Editing a minibinder against a DUF7660 domain-containing protein

A glutamate ends the target chain, placing a negative charge directly beside an aromatic ring and a largely nonpolar stretch of helix. The target is a DUF7660 domain-containing protein, possibly just one domain of it, and the binder is a 93-residue minibinder. Every structure and outcome here comes from prediction, with nothing measured.

Target sequence: MELHERLGAVRDSASFLEFARALARDHATSSDWENTTPGAFLEGAIAWAQDSDFGLSQGLASSNPWQQFAVFLYCGKLYE

Starting binder: RPPRYYRLIVENLTPDSPGPRIIDLGPAIYVDEDGRVRMIPGPSAALDVPTLLDIHRAARRLARAMGDAAEAAVEIEDPYGNRLRVRLTLLAQ

Computed backbone of the complex, before any changes:
């Protein structure tokens, strides 16, 4: 299952942790990360959350905070 | 160095679609005084976040490469395999 497919399946703590593991593996194996330090990763995720009203402006639902948090992590990979 | 704002238009070029799908994201991109490209929050429910993130990266790189040009475009592939044309048009200030 691709990383973006796991992201779409997040709805609870178990599926969130499965996604987070996949993101960590992606960091170890992928060359397309823009934000390669822990600080840059967090600042990227924060910037996305501020710019998107924590994803609500991009179609995320406040009834699924687990997916909001997963998208936050996903965007830390390359949002600047 | 005043901020610059761009209209962002995305065209779906995927071969299995009978015609291009055009998604106008409006004034979604600006370049701040430090040269950073920001996505302006707004409605984008027609696109999933992974696609939006790839569009943002493409738009950021395009805005940095286009200098003073009034319009530029680039083609990308999103994580779902869709071929997309990302176009920026400089908005008057």
């Amino acid at each position: 299952m691709e990383l973006h497919e796991r992201l779409g399946a997040v709805r609870d703590s178990a599926s969130f942790l499965e996604f987070a593991r996949a993101l960590a593996r992606d960091h170890a194996t992928s060359s397309d990360w823009e934000n390669t330090t822990p600080g840059a990763f967090l600042e990227g995720a924060i910037a996305w959350a501020q710019d998107s009203d924590f994803g609500l402006s991009q179609g995320l639902a406040s009834s699924n905070p687990w997916q909001q948090f997963a998208v936050f992590l996903y965007c830390g990979k390359l949002y600047e | 160095r005043p901020p610059r704002y761009y209209r962002l238009i995305v065209e779906n070029l995927t071969p299995d679609s009978p015609g291009p799908r055009i998604i106008d994201l409006g004034p979604a991109i600006y370049v701040d005084e430090d040269g950073r490209v920001r996505m302006i929050p707004g409605p984008s429910a027609a696109l999933d976040v992974p696609t939006l993130l790839d569009i943002h990266r493409a738009a950021r790189r395009l805005a940095r490469a286009m200098g003073d040009a009034a319009e530029a475009a680039v083609e990308i592939e999103d994580p779902y395999g869709n071929r997309l044309r990302v176009r920026l048009t400089l908005l008057a200030q």

At the start, the binder's first helix lays V49, P50 and L53 against a target patch that includes V71, Y74, C75, L78 and Y79. Farther along that helix, arginines meet target E34 and E80. Binder R38, on the fourth strand, pairs with target D51, while binder loop residues P79 and Y80 rest on target H4.

Each step edits the baseline, meaning the best design so far, and its edits carry forward only if it improves on that design. Edits always name binder residues.

Step 1. Q: Does binding rise after V49I and H56A? A: No, it is predicted to fall sharply. On the binder helix, I49 keeps the valine's contact with target V71 and also reaches Q58 and L60. Alanine at 56, however, gives up the histidine's packing against target Y79, and binder R38 loses its salt bridge to target D51. Removing the ring may cost more than the larger I49 returns, though the edits are not tested separately.

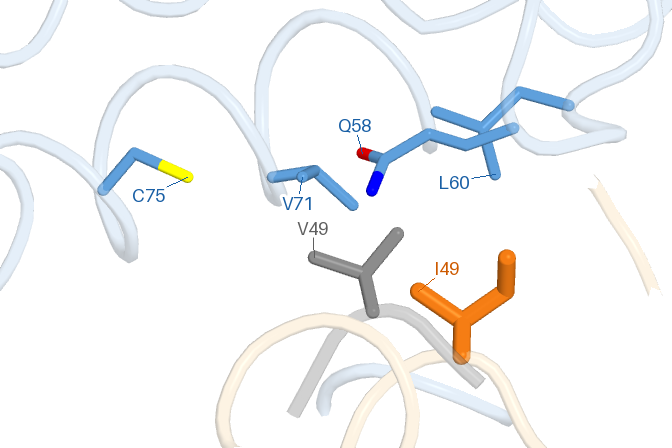
V49I is shown with the old side chain in gray, the new one in orange, and target Q58, L60, V71 and C75 in blue. The close-ups each come from a single predicted structure, whose polar contacts are dashed; the text counts only contacts that most of the models share.

Step 2. Q: What would you expect from I40L, P41I and L52I? A: Expect weaker binding. Binder loop residue P41 sits against target D51 and S52, whereas isoleucine there only grazes target S57. Strand position 40 makes no lasting contact either way, and helix position 52 stays on target Q58. The lost proline packing is a plausible cause, as is the broken salt bridge between binder R64 and target E80.

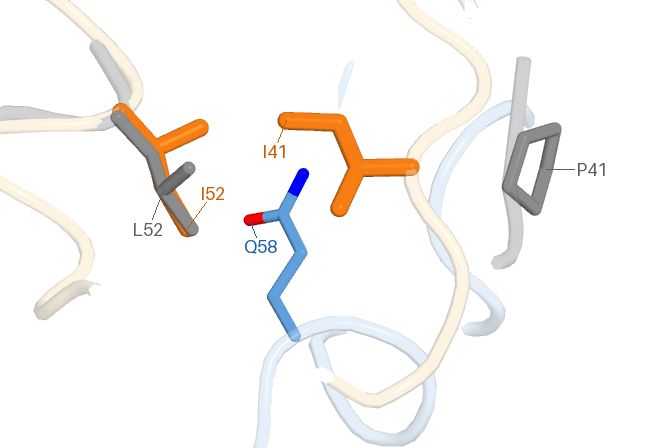
P41I and L52I appear with target Q58, the old binder overlaid on the new pose.

Step 3. Q: What verdict would you give H56R and P79N? A: Unfavourable; predicted binding goes far down. Binder R56 still lies against target Y79 and adds a hydrogen bond to the target's E80 backbone. In the loop, N79 keeps target H4 and bonds to target Y74. Binder R64 loses its pairing with target E80, but the contacts otherwise do little to explain so large a drop.

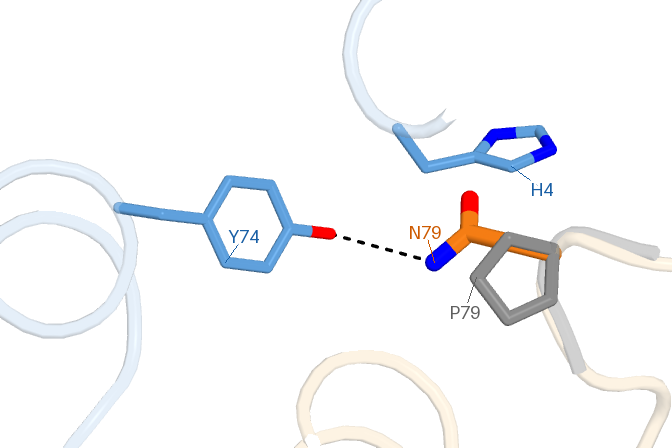
P79N is shown beside target H4 and Y74.

Step 4. Q: Is binding stronger after R38P and L53F? A: No, it is computed to be much weaker. The variant has no reliable placement, so its contacts cannot be read. In the baseline, binder R38 pairs with target D51, and L53 nestles among target Y74, C75, L78 and Y79. Proline removes the charge and may distort the strand, while a rigid phenyl ring may fit the patch poorly.

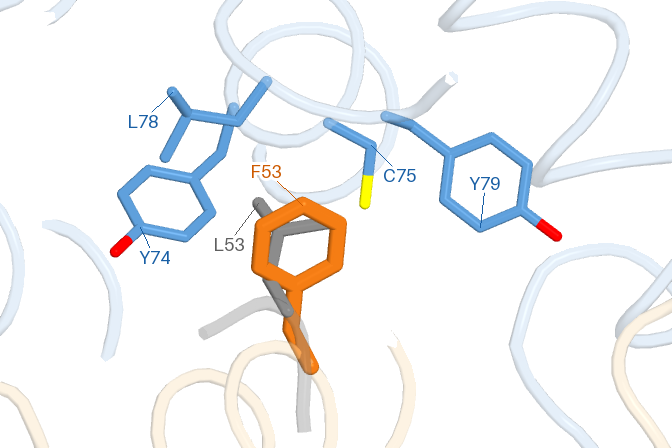
L53F is shown with target Y74, C75, L78 and Y79.

Step 5. Q: What should happen with P41Q, V49I and H56Y? A: Expect stronger binding, and this becomes the baseline. Binder Y56 keeps the histidine's contact with target Y79, adds L78 and hydrogen-bonds to the E80 backbone. I49 extends from target V71 to Q58 and L60, while Q41 leaves target D51 and S52 and merely brushes S57 and Q58. Binder V37 and R60 also gain hydrogen bonds near the target's end. Since V49I also appears in step 1, the contrast suggests that a ring with a polar tip suits position 56, though no edit is isolated.

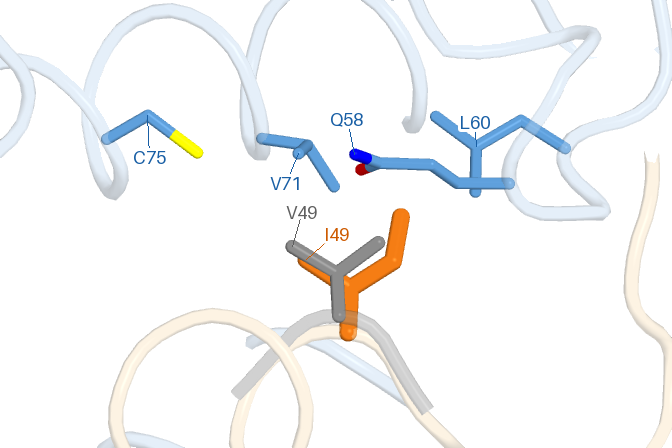
V49I is shown with target Q58, L60, V71 and C75.

Step 6. Q: How would you judge R36P, R64K and P79A? A: Unfavourable; modelled binding drops steeply. On the strand, P36 only touches target E80, where arginine bonds to its backbone. The shorter K64 loses the salt bridge to that same glutamate, while A79 stays on target H4. Binder V37 and M39 lose their backbone hydrogen bonds to target E80 and Y79, which suggests a loosened hold on the end of the target chain.

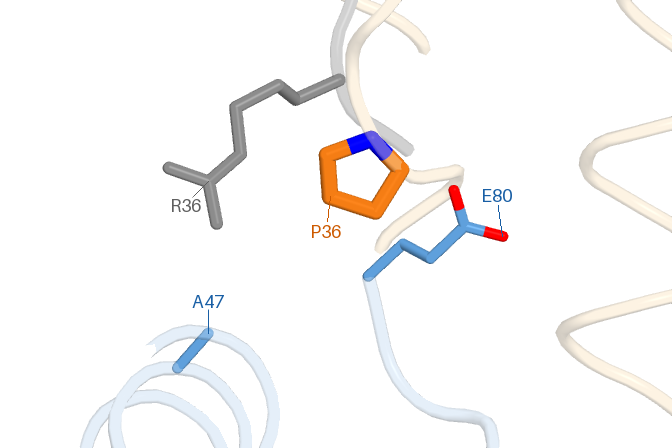
R36P is shown with target A47 and E80.

Step 7. Q: Does binding rise with L52K, L53M and Y56W? A: No, it is predicted to fall. Binder K52 replaces packing on target Q58 with a hydrogen bond. M53 keeps target Y74, C75 and Y79 but misses L78. W56 stays against target Y79, bonding to the backbone of L78 instead of E80. The binder strand also loses hydrogen bonds from R36, V37 and M39, perhaps because the altered helix face seats differently.

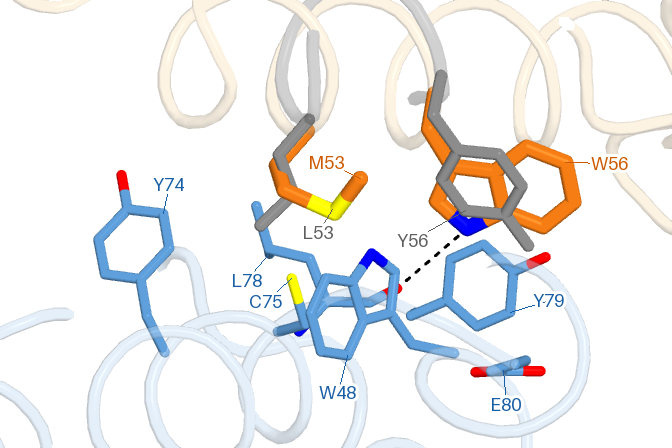
L53M and Y56W are shown among target W48, Y74, C75, L78, Y79 and E80.

Step 8. Q: What would you expect from Y56W, R57E and Y80I? A: Expect much weaker binding. No dependable arrangement emerges for this variant. In the baseline, binder R57 forms a salt bridge and a hydrogen bond with target D32, so glutamate there would probably be repelled. The other edits replace the tyrosines that meet target Y79 and H4, and either could add to the damage.

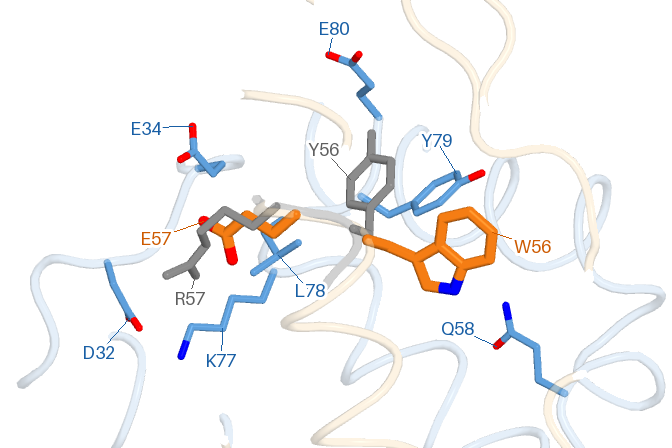
R57E and Y56W are laid onto the earlier pose, near target D32, E34, L78, Y79 and E80.

Step 9. Q: What is the verdict on I9V and D48P? A: Favourable; predicted binding goes up, and both edits join the baseline. Neither position holds a steady contact with the target before or after, so contacts do not explain the gain. Binder position 9 lies in the first strand, and 48 in the loop just ahead of the binding helix. Proline might steady the start of that helix, but this is conjecture.

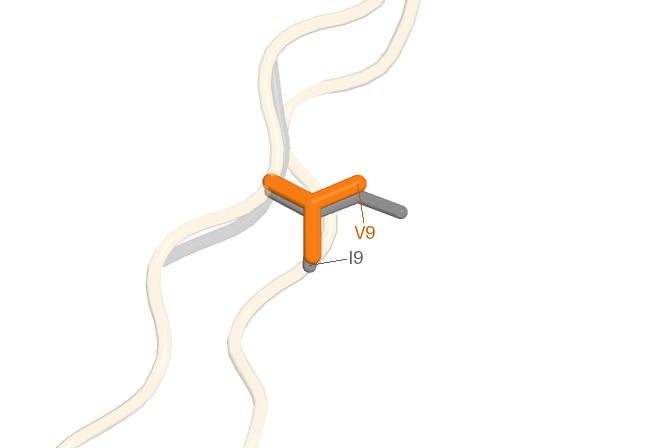
I9V is shown, with no target residue near enough to draw.

Step 10. Q: Does binding improve after G35N, I49Q and L53F? A: No, it is predicted to fall a long way. Polar Q49 retains target L60 but loses Q58 and V71, and strand residue N35 loses the glycine's faint touch on target E80. F53 gains target W48 while dropping L78. The binder shifts, bringing its M39 against target D51, S52 and Q58. Both designs with F53 so far fare badly, hinting at a poor fit, although other edits accompany it each time.

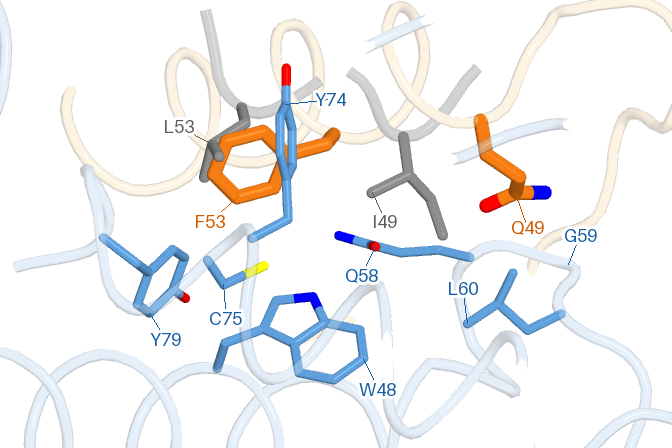
L53F and I49Q are shown with target W48, Q58, L60, Y74, C75 and Y79.

Step 11. Q: What should follow from L53M, A70R and A92P? A: Expect stronger binding, with all three edits carried forward. Binder M53 holds the leucine's contacts with target Y74, C75, L78 and Y79 and also reaches W48. Loop positions 70 and 92 remain without lasting contacts, and binder R36 loses its bond to the target's E80 backbone. Flexible methionine plausibly fills the patch more completely. Any benefit seems to depend on its neighbours, since beside K52 and W56 in step 7 it reaches neither target W48 nor L78.

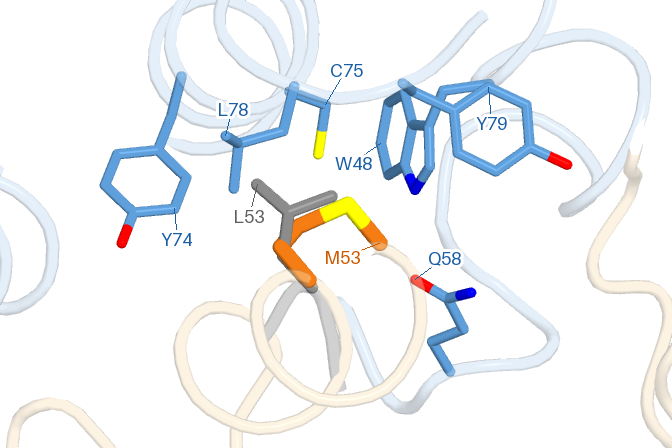
L53M is shown among target W48, Q58, Y74, C75, L78 and Y79.

Step 12. Q: How would you rate L52F, R64H and Y80K? A: Unfavourable; computed binding goes down. Binder F52 adds target W48 and Y79 to its contact with Q58, but binder M53 loses W48, as though the two compete for space. H64 trades the salt bridge to target E80 for a hydrogen bond, and K80 lets go of target H4. The added ring apparently fails to repay these losses.

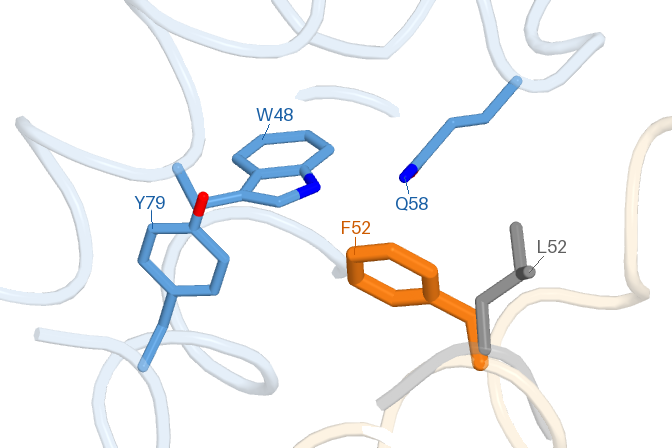
L52F is shown with target W48, Q58 and Y79.

Step 13. Q: Does binding rise after P48D, L52Q and Y56A? A: No, the prediction is a steep fall. A56 loses the tyrosine's packing on target L78 and Y79 and its bond to the E80 backbone. Q52 only skims target Q58, and binder position 48 still makes no steady contact. Binder P43 gains contacts around target D51 as binder R38 loses its salt bridge there. As in step 1, alanine at 56 accompanies a large loss, which supports a role for the ring.

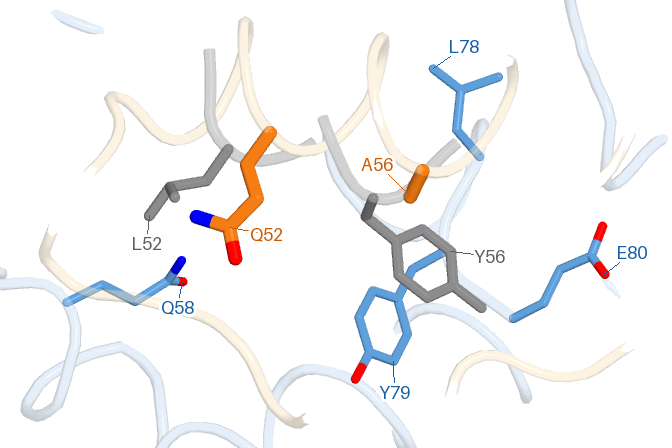
Y56A and L52Q are shown with target Q58, L78, Y79 and E80.

Step 14. Q: What would you expect of Y56V, R57L and R60P? A: Expect far weaker binding. V56 touches target Q58 and Y79 but no longer bonds to the E80 backbone. L57 leaves target D32 and E34 for Y74, L78 and Y79. P60 forfeits salt bridges to target E34 and E80 and scarcely reaches Y79. The binder moves, its strand now bonding to target S57 and Q58. Lost charge pairing and a proline within the helix probably both contribute.

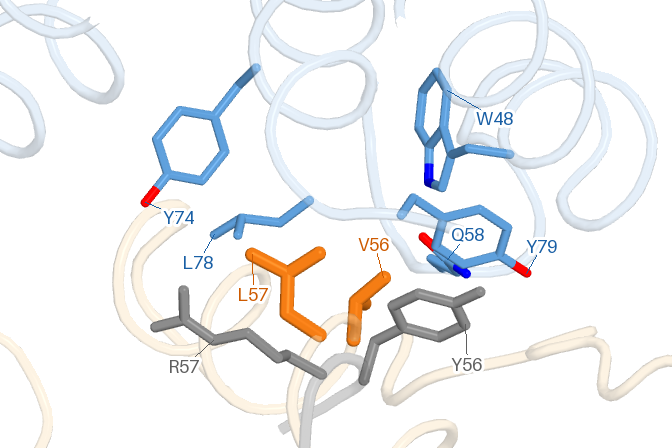
R57L and Y56V appear with target W48, Q58, Y74, L78 and Y79, the old binder overlaid on the new pose.

Step 15. Q: What verdict would you give M53L and Y56H? A: Unfavourable; predicted binding declines. Both edits restore starting residues. L53 no longer reaches target W48, and H56 keeps only target Y79, losing L78 and the bond to the E80 backbone. Binder R60 also loses its bond to the target's L78 backbone. This supports M53 and Y56 as a pair, without showing how the credit divides.

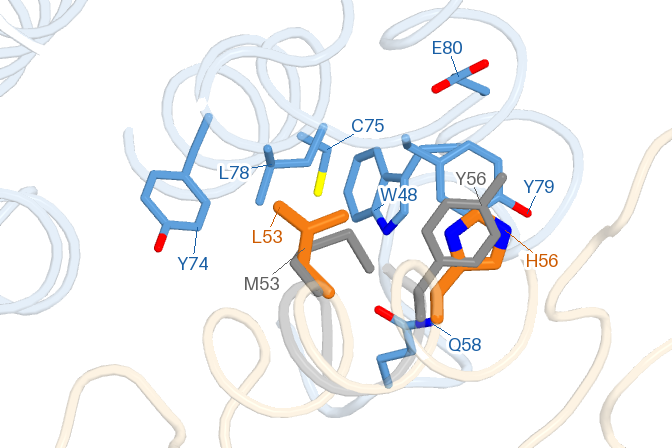
M53L and Y56H are shown with target W48, Y74, C75, L78, Y79 and E80.

Step 16. Q: Does binding strengthen with S44N, P50N and M53I? A: No, it is modelled as much weaker. In the loop, N44 loses the serine's backbone bond to target S57. N50 gains a hydrogen bond to target H4 but leaves Y74. I53 touches only target V71 and Y74, giving up W48, C75, L78 and Y79. The binder slides, and its R38 parts from target D51. Short, branched isoleucine may be unable to span the patch that methionine covers.

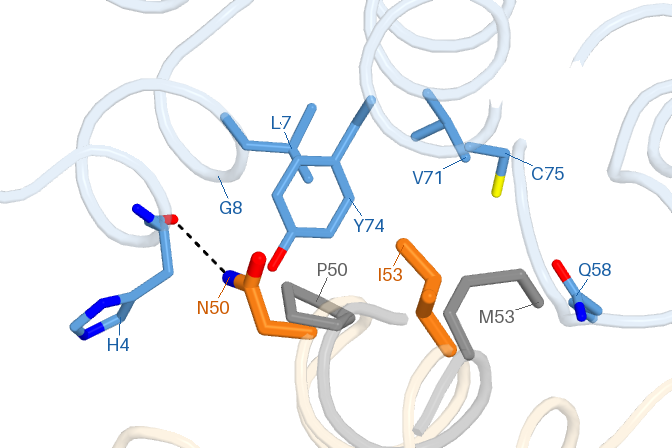
M53I and P50N appear with target H4, V71, Y74 and C75, the old binder overlaid on the new pose.

Step 17. Q: What should happen after I49V, P50L and R60Y? A: Expect a large loss of binding. The variant cannot be placed with confidence, so only the old contacts offer clues. Binder I49 covers target Q58, L60 and V71, P50 meets target H4 and Y74, and R60 bridges target E34 and E80. Tyrosine cannot replace that charge, and leucine may alter the start of the helix.

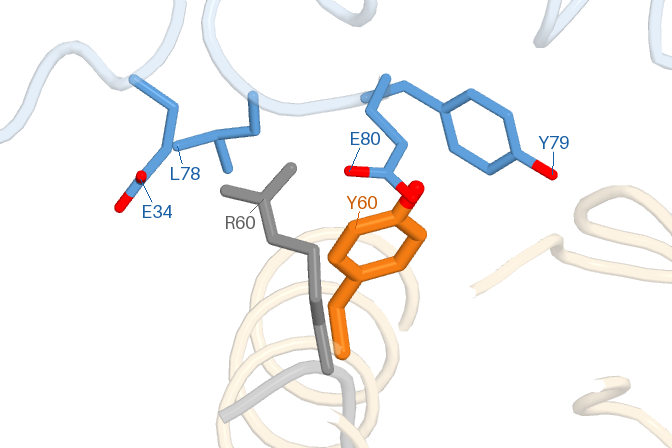
R60Y is laid onto the earlier pose, beside target E34, L78, Y79 and E80.

Step 18. Q: How would you judge R38K, I40V and M53L? A: Unfavourable; predicted binding drops greatly. K38 keeps the positive charge yet loses the salt bridge to target D51, and the smaller V40 loses its packing there too. L53 gives up target W48 and L78, while binder M39 and Y56 lose hydrogen bonds to the target's end. The fall exceeds that of step 15, which shares M53L, suggesting that the conservative strand edits matter.

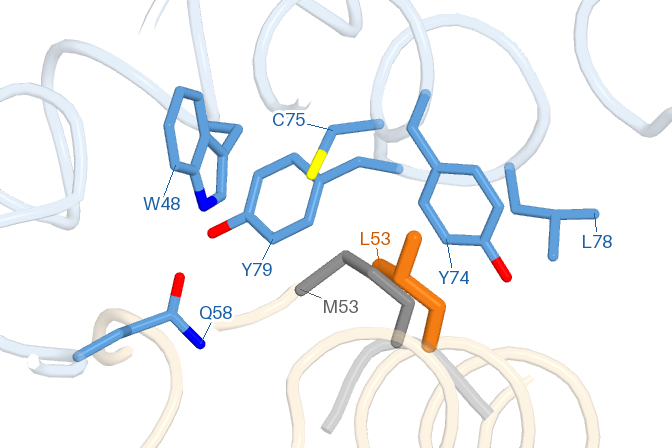
M53L is shown with target W48, Q58, Y74, C75, L78 and Y79.

The best design is the baseline from step 11, predicted to bind far better than the start. It carries I9V, P41Q, D48P, V49I, L53M, H56Y, A70R and A92P, and its interface is modelled with confidence.

Final binder: RPPRYYRLVVENLTPDSPGPRIIDLGPAIYVDEDGRVRMIQGPSAALPIPTLMDIYRAARRLARAMGDAREAAVEIEDPYGNRLRVRLTLLPQ

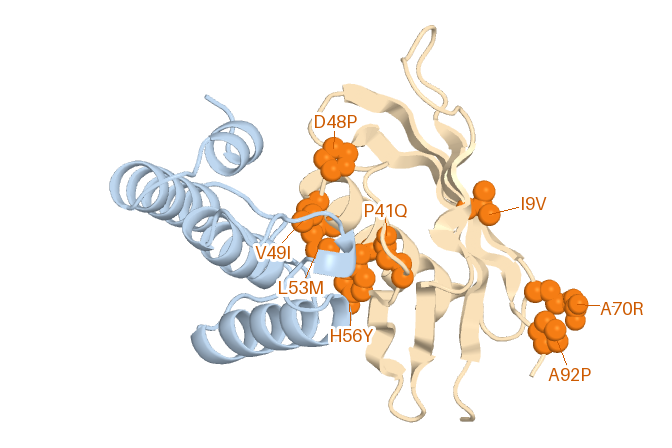
The whole final complex shows the target in pale blue, the binder in pale orange, and side chains changed from the start as orange spheres.

The predictions favour a binder helix with nonpolar side chains fitted to the target's central patch. Isoleucine at 49 covers target Q58, L60 and V71, proline at 50 meets target H4 and Y74, and leucine at 52 rests on target Q58. Flexible methionine at 53 spans target W48, Y74, C75, L78 and Y79, and beside it tyrosine at 56 supplies both ring packing and a hydrogen bond to the target's E80 backbone.

Around that centre, they favour arginines facing acids: binder R38 at target D51, R57 at target D32, R60 at target E34 and E80, and R64 at target E80. Backbone hydrogen bonds from binder V37, M39 and S44 complete the interface.

Because the edits come in groups, the cautions are inferences. The predictions argue against small residues at binder position 56, phenylalanine or isoleucine at 53, and polar replacements at 49, 50 or 52. They also disfavour replacing the interface arginines, whether with proline, an acid or even lysine.